# An antibody interface on an XRE-family helix-turn-helix domain

An asparagine in a short loop between two helices marked the centre of this site, flanked by glutamates. The target was the XRE-family helix-turn-helix domain of a DNA-binding transcriptional regulator from Bacteroidota, and the binder was an antibody Fv. All structures and binding outcomes here were computed predictions, not experimental measurements.

Target sequence: MDKKELQIAISKRIIQLREEKNISQSELGALCNMDKSNMSRIESGKTSPSIFTLYTIATKLEVDFSELFRFLEKSSENSTQ

Starting design: VH: EVQLQQSGAELVRAGSSVKMSCKASGYTFTSEPFNWVKQRPGQGLEWIGYINPKYEYFKYNEKFKGKTTLTVDKSSSTAYMQLRSLTSEDSAVYFCARKDDDEPRTGFAYWGQGTTLTVSS VL: DISMTQGTSSLSARLGDRVTISCRASQDIGGRLNWYQQKPDGTVSLLIYYSPKLQSGVPSRFSGSGSGTDYSLTISTLEQEDIATYFCQQGRRLPYTFGGGTKLEIK

Backbone model:
């Protein structure tokens, strides 16, 4: 998995988790004290967020930090992709 | 103004499968999921699941796992729901619905007109 | 699953009456409560989202109230066009769940 693929995978996972929590992109940005352009850029997969930025996102989504990287796990019985 | 246009009523035999559609038009360049809702007389409304039209992530209500398959055609902004192994319990009106993409924390702001499914023995 | 209970399945009122429909969640949903109207022709529309916020285009005679587990929809002055079934729905946790509905009739 190269850098671009990893950025896209993280962005997709963030979107998936916030949709499951019924949180909009704008709302997540506000929770994290980020302007709209920053959150949009993170969710587009075009940037590499800092470790602290990802920790903040996970904290505000009320999920374990490890949940952001669940796409790296071996196969799962969960229907979520 | 987003509009959701669903496919027409279906009359199908028990044991078969059916696939119904929900086409979004208007302002639809968004990754908001298509949600599906079942309405049987006397049982109210049940959320079936959603599919994200951009990334194709899906989530099913556990009650509908094994019964349903959700798909999308990105080029036409159309979501599909397939129901398999049909029984009389599947006779219902099925709605597609979407949230407003401009928040906050909205409910389902856009509803299709519903597709009536009748399963005959 | 979070179960949603509406206090009555049907309700009759007169034109001009103030009508209140109740909804209770089995656990705290933090205001993530929506109200829908289903007209007799089957058409469903959103009235109130993230209670008490009023959806755009919905008449101001509709209002939402409540918090935690207990919520209400109020129609301040009942009109003929308000003949419908009203559903509450929680948006806090998957699976999203709906109340059983309250059918409103004008007597």
């Amino acid at each position: 998995m190269d850098k671009k693929e990893l950025q896209i995978a993280i962005s997709k996972r963030i979107i998936q988790l916030r949709e499951e929590k019924n949180i909009s992109q704008s709302e997540l940005g506000a929770l994290c004290n980020m302007d709209k352009s920053n959150m949009s850029r993170i969710e587009s997969g075009k940037t590499s967020p800092s470790i602290f930025t990802l920790y903040t996102i996970a904290t505000k989504l009320e999920v374990d930090f490890s949940e952001l990287f669940r796409f790296l796990e071996k196969s799962s019985e969960n229907s979520t992709q | 103004e987003v509009q959701l246009q669903q496919s027409g009523a279906e009359l199908v035999r028990a044991g078969s499968s059916v696939k119904m559609s929900c086409k979004a038009s208007g302002y639809t360049f968004t990754s908001e999921p298509f949600n599906w809702v079942k309405q049987r007389p006397g049982q109210g409304l049940e959320w079936i699941g959603y599919i994200n039209p951009k990334y194709e992530y899906f989530k099913y209500n556990e009650k509908f796992k094994g019964k349903t398959t959700l798909t999308v055609d990105k080029s036409s902004s159309t979501a599909y729901m397939q129901l398999r192994s049909l029984t009389s319990e599947d006779s219902a009106v099925y709605f597609c619905a979407r949230k407003d993409d401009d928040e906050p924390r909205t409910g389902f702001a856009y509803w299709g007109q519903g597709t009536t499914l009748t399963v005959s023995s | 699953d979070i179960s949603m209970t509406q206090g009555t399945s049907s309700l009759s009122a007169r034109l001009g009456d103030r009508v209140t429909i109740s909804c209770r969640a089995s656990q705290d949903i933090g205001g993530r409560l929506n109200w829908y109207q289903q007209k007799p022709d089957g058409t469903v529309s959103l009235l109130i989202y993230y209670s008490p916020k009023l959806q755009s285009g919905v008449p101001s005679r509709f209002s939402g109230s409540g918090s935690g587990t207990d919520y209400s929809l109020t129609i301040s002055t009942l009109e003929q066009e308000d003949i419908a079934t009203y559903f509450c729905q929680q948006g806090r946790r998957l699976p999203y769940t709906f109340g059983g509905g309250t059918k409103l009739e004008i007597k």

Residues are numbered sequentially along each chain, not by an antibody scheme. Initially, target Asn22 formed hydrogen bonds with heavy-chain Lys99, light-chain Arg32 and the backbone of light-chain Gly91. Heavy-chain CDR-H2 lay along the preceding target helix, from Lys12 to Glu19.

## The Asn22 loop and its flanks

With heavy-chain Y50H and light-chain G91T+Y96K, predicted binding was much weaker than at the start. Heavy-chain Tyr50 had grazed target Gln16, Glu19 and Glu20, while both light-chain residues had met Asn22. No reliable pose emerged. Crowding near Asn22 was plausible, but no single replacement could be blamed.

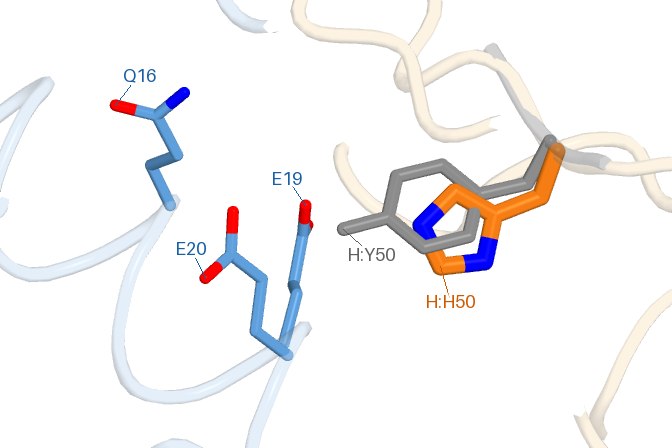
Heavy-chain Y50H overlaid on the earlier pose, with the old side chain gray, the new one orange and target Gln16, Glu19 and Glu20 blue. Dashes in these pictures mark polar contacts in a single prediction; the discussion ignores those that don't recur across predictions.

Heavy-chain Y57W+E103G left predicted binding essentially unchanged and was not kept. Tryptophan preserved the packing against target Lys12 and Gln16 and added Ile15. In CDR-H3, glycine exchanged the glutamate's packing against target Ser24 and Ser26 for a backbone hydrogen bond to Ser24. Either both replacements were tolerated or their effects cancelled.

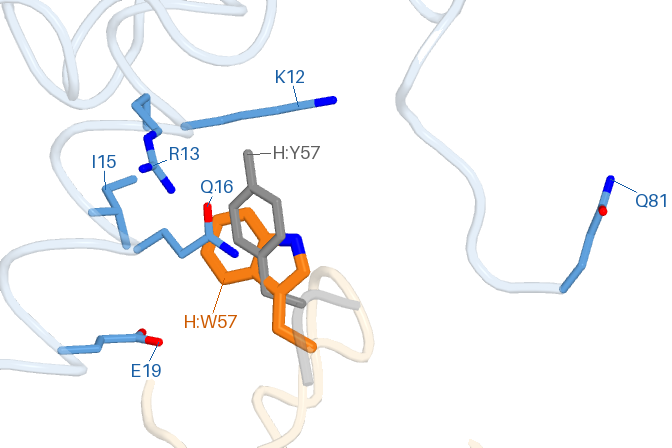
Heavy-chain Y57W beside target Lys12, Ile15 and Gln16.

Heavy-chain K99L, in CDR-H3, was predicted to weaken binding greatly. Leucine could not replace the lysine's hydrogen bond to target Asn22, and the complex could no longer be modelled with confidence, suggesting that this position needed a polar partner for the asparagine.

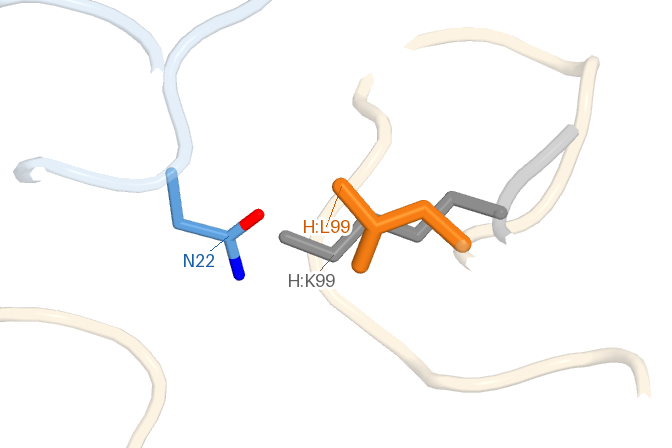
Heavy-chain K99L beside target Asn22.

With light-chain Y96L, the modelled interface improved, and this design became the current lead. The CDR-L3 leucine rested against target Asn22 as tyrosine had. Heavy-chain Lys99 gained a hydrogen bond to the Asn22 backbone, and heavy-chain Tyr50 and Asn52 gained packing against target Glu19. The smaller side chain may have let the target settle closer.

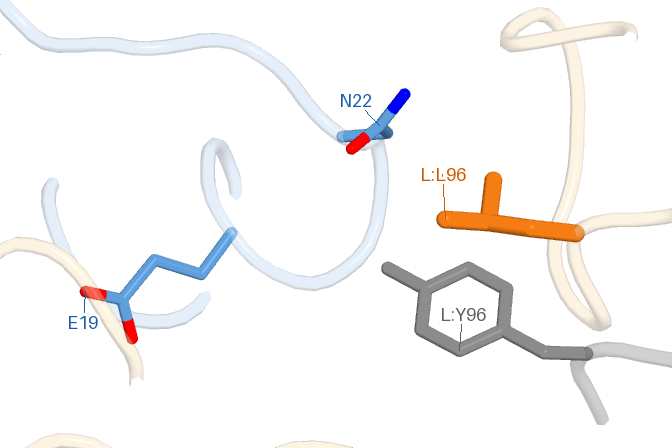
Light-chain Y96L with target Glu19 and Asn22.

Adding heavy-chain F58W+T106S and light-chain G91Y to the current lead made predicted binding much weaker. Heavy-chain Phe58 had lain against target Gln81, and heavy-chain Thr106 had brushed Asn22 and Glu27. The new arrangement was uncertain, although a ring at light-chain position 91 may have obstructed that residue's backbone hydrogen bond to Asn22.

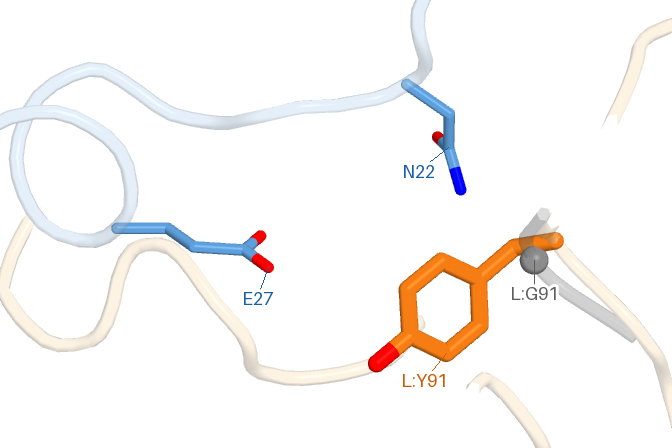
Light-chain G91Y overlaid on the earlier pose, near target Asn22 and Glu27.

Heavy-chain D100R+D102Y with light-chain G91I caused the modelled interface to deteriorate sharply. In CDR-H3, Asp100 had made no lasting contact, and Asp102 had only skimmed target Ser26 and Lys36. Without a dependable structure, the loss of two negative charges and the added bulk beside target Asn22 both remained possible causes.

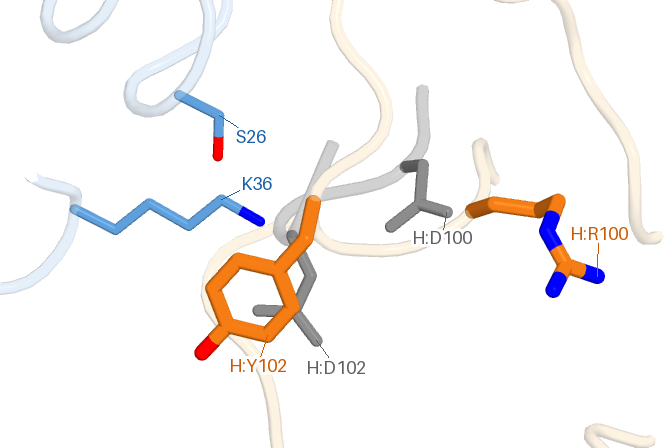
Heavy-chain D100R+D102Y with target Ser26 and Lys36.

## CDR-H2 and the helix from Lys12 to Glu20

Heavy-chain Y57R+D101R was predicted to weaken binding severely. Tyr57 had covered target Lys12, Ile15 and Gln16 and hydrogen-bonded to the Lys12 backbone, whereas heavy-chain Asp101 had scarcely reached Ser26. No convincing pose remained, perhaps because a positive charge replaced an aromatic face beside a lysine.

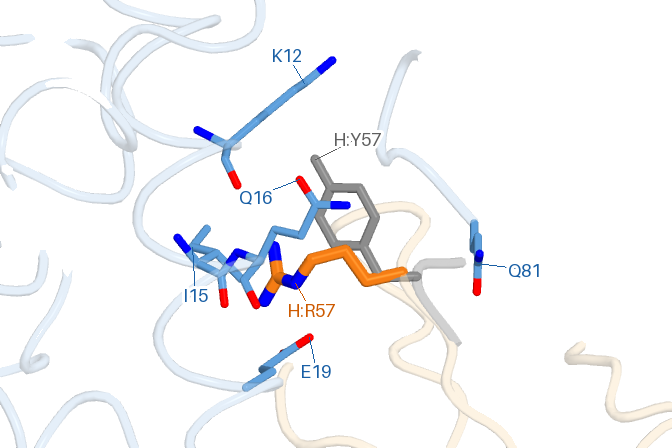
Heavy-chain Y57R overlaid on the earlier pose, near target Lys12, Ile15 and Gln16.

For heavy-chain P33K+N52Y, predicted binding was far weaker. Pro33 in CDR-H1 and Asn52 in CDR-H2 had both packed against target Glu19, with the asparagine also hydrogen-bonding to it. The larger replacements may not have fitted there, though their contacts could not be established.

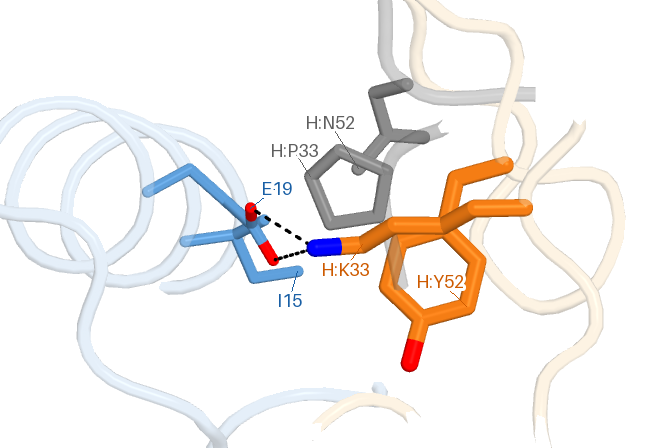
Heavy-chain P33K+N52Y with target Ile15 and Glu19.

When heavy-chain F58R was paired with light-chain L94Y, the modelled interface deteriorated greatly. The arginine gave up packing against target Gln81 and only grazed Thr80. The tyrosine kept the leucine's contact with target Glu20, packed against Asn22, and hydrogen-bonded to Asn22 and the Glu19 backbone. However, heavy-chain Tyr57 and Lys99 lost their bonds to the target backbone, and light-chain Leu96 lost its packing against Asn22. The new contacts apparently came at the expense of more useful ones.

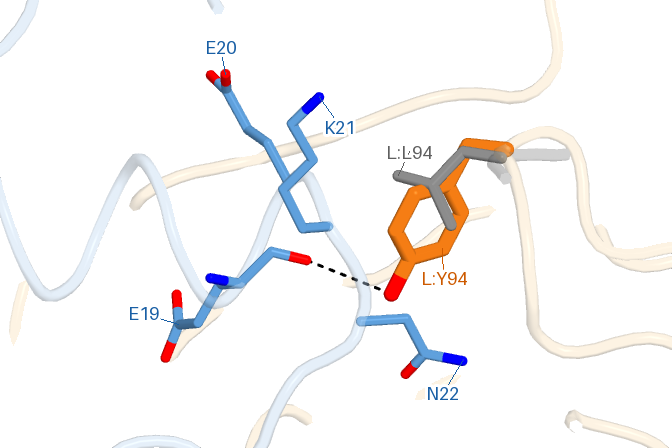
Light-chain L94Y with target Glu19, Glu20, Lys21 and Asn22.

The design carrying heavy-chain S31A+Y55R had much weaker predicted binding. Ser31 had lightly touched target Glu19, while Tyr55 had leaned on Lys12 and Ile15. The pose was unresolved, but placing arginine beside target Lys12 was again a plausible liability.

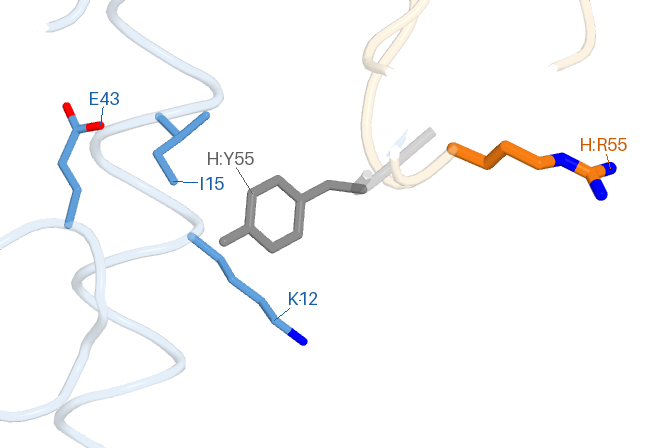
Heavy-chain Y55R overlaid on the earlier pose, near target Lys12, Ile15 and Glu43.

Heavy-chain N52I+K59N with light-chain R32K was predicted to weaken binding greatly. The original residues had supplied, respectively, a hydrogen bond to target Glu19 and salt bridges to Glu20 and Glu27. No trustworthy complex formed, possibly because three glutamates had their partners altered at once, even though lysine retained arginine's charge.

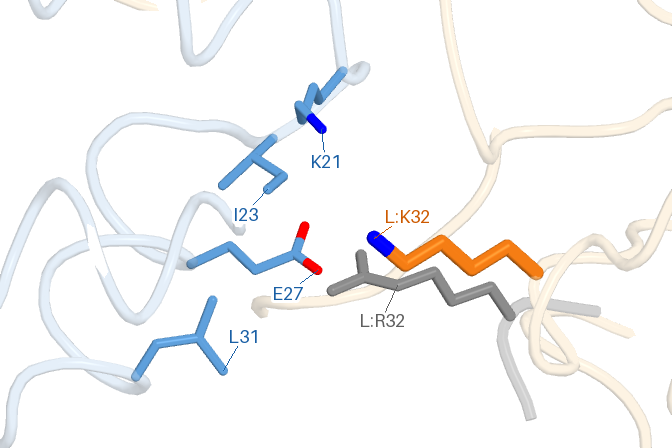
Light-chain R32K with target Lys21, Ile23, Glu27 and Leu31.

With heavy-chain N52R+Y55L, the modelled interface deteriorated steeply. The replacements removed the short amide bonded to target Glu19 and the ring over Lys12 and Ile15, leaving no credible pose. Arginine can pair with glutamate, so geometry may have mattered more than charge, although the lost ring could equally have been responsible.

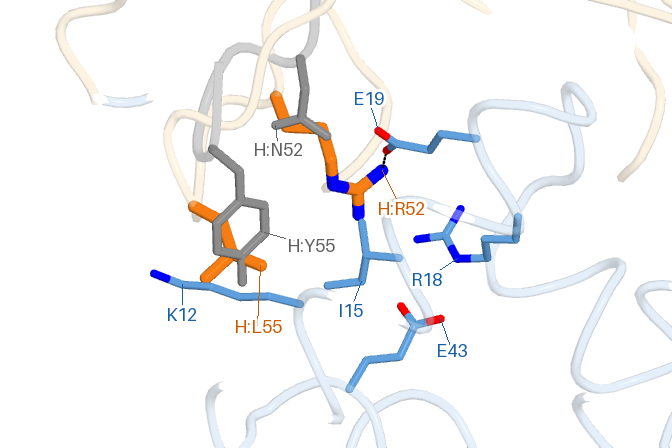
Heavy-chain N52R+Y55L with target Lys12, Ile15 and Glu19.

## The surface from Asn22 to Glu27

Heavy-chain Y57F+R105S+T106P was predicted to strengthen binding and joined light-chain Y96L in the current lead. Phenylalanine still covered target Lys12, Ile15 and Gln16 without the tyrosine's hydrogen bond. In CDR-H3, Ser105 lost the arginine's faint contacts with target Ser24 and Glu27, while Pro106 grazed Glu27 but no longer Asn22. Light-chain Tyr50 gained packing and a hydrogen bond with Glu27. A reshaped CDR-H3 may have permitted this, but the three contributions were not separated.

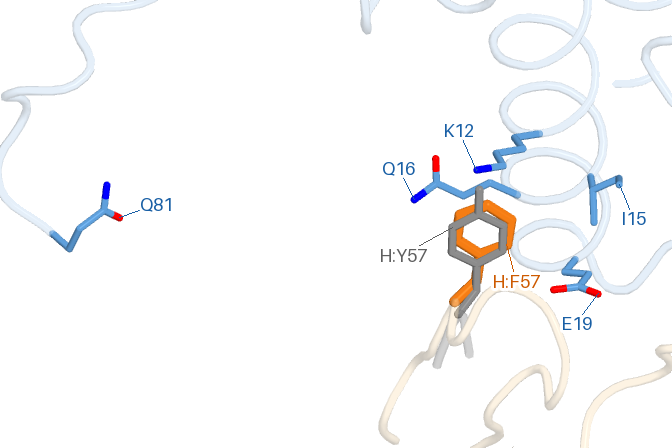
Heavy-chain Y57F with target Lys12, Ile15 and Gln16.

Light-chain G91D alone made predicted binding weaker. The glycine's backbone hydrogen bond to target Asn22 gave way to marginal contacts with Lys21 and Asn22. Together with the earlier threonine, tyrosine and isoleucine designs, this suggested little room for a side chain.

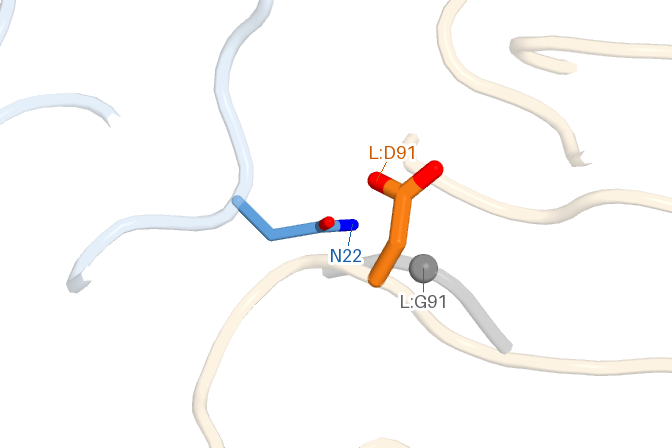
Light-chain G91D beside target Asn22.

With heavy-chain E32H and light-chain R93E, predicted binding was much stronger, and both replacements were kept. Glu32 in CDR-H1 had brushed target Arg18, Ser24 and Gln25; neither the histidine nor either residue at light-chain position 93 made a persistent contact. Elsewhere, heavy-chain Asp102 gained packing against target Gln25 and hydrogen bonds to the Gln25 and Ser26 backbones. Heavy-chain Pro33 lost its packing against target Glu19, while heavy-chain Tyr50 and light-chain Arg32 lost bonds to the Glu20 and Asn22 backbones, respectively. Direct contacts did not explain the gain, which may have reflected a repositioned CDR-H3.

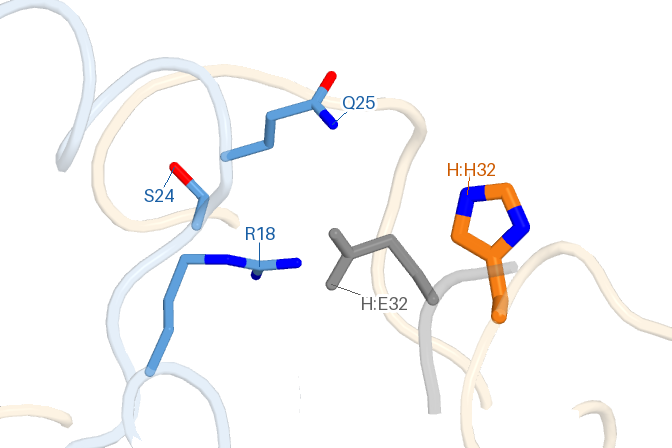
Heavy-chain E32H with target Arg18, Ser24 and Gln25.

## The whole interface

The best design combined heavy-chain E32H+Y57F+R105S+T106P with light-chain R93E+Y96L. Its interface was confidently modelled, and its predicted binding was far stronger than at the start.

Final design: VH: EVQLQQSGAELVRAGSSVKMSCKASGYTFTSHPFNWVKQRPGQGLEWIGYINPKYEFFKYNEKFKGKTTLTVDKSSSTAYMQLRSLTSEDSAVYFCARKDDDEPSPGFAYWGQGTTLTVSS VL: DISMTQGTSSLSARLGDRVTISCRASQDIGGRLNWYQQKPDGTVSLLIYYSPKLQSGVPSRFSGSGSGTDYSLTISTLEQEDIATYFCQQGRELPLTFGGGTKLEIK

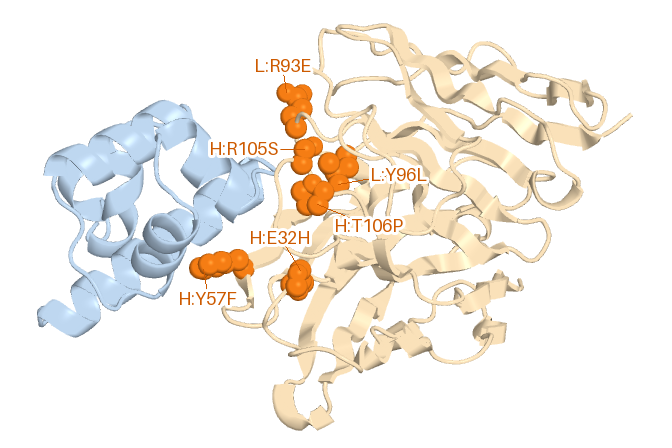
The final complex, with the target pale blue, the binder pale orange and side chains that differ from the start as orange spheres.

The predictions favored a close, uncrowded fit around target Asn22: a hydrogen-bonding lysine at heavy-chain 99, glycine at light-chain 91, and leucines at light-chain 94 and 96. Along the preceding helix, they favored aromatic rings at heavy-chain 55 and 57 against target Lys12, with heavy-chain Tyr50 and Asn52 meeting Glu19. Beyond the loop, the preferred design paired heavy-chain Asp102 with target Gln25, Ser26 and Lys36, and light-chain Arg32 with Glu27. It also carried peripheral replacements whose benefit was seen only in combination.

The clearest things to avoid were leucine at heavy-chain 99 and a side chain at light-chain 91. With less certainty, because other replacements accompanied them, the predictions also disfavored arginine beside target Lys12, the loss of heavy-chain Asn52, and added bulk that displaced existing contacts with Asn22.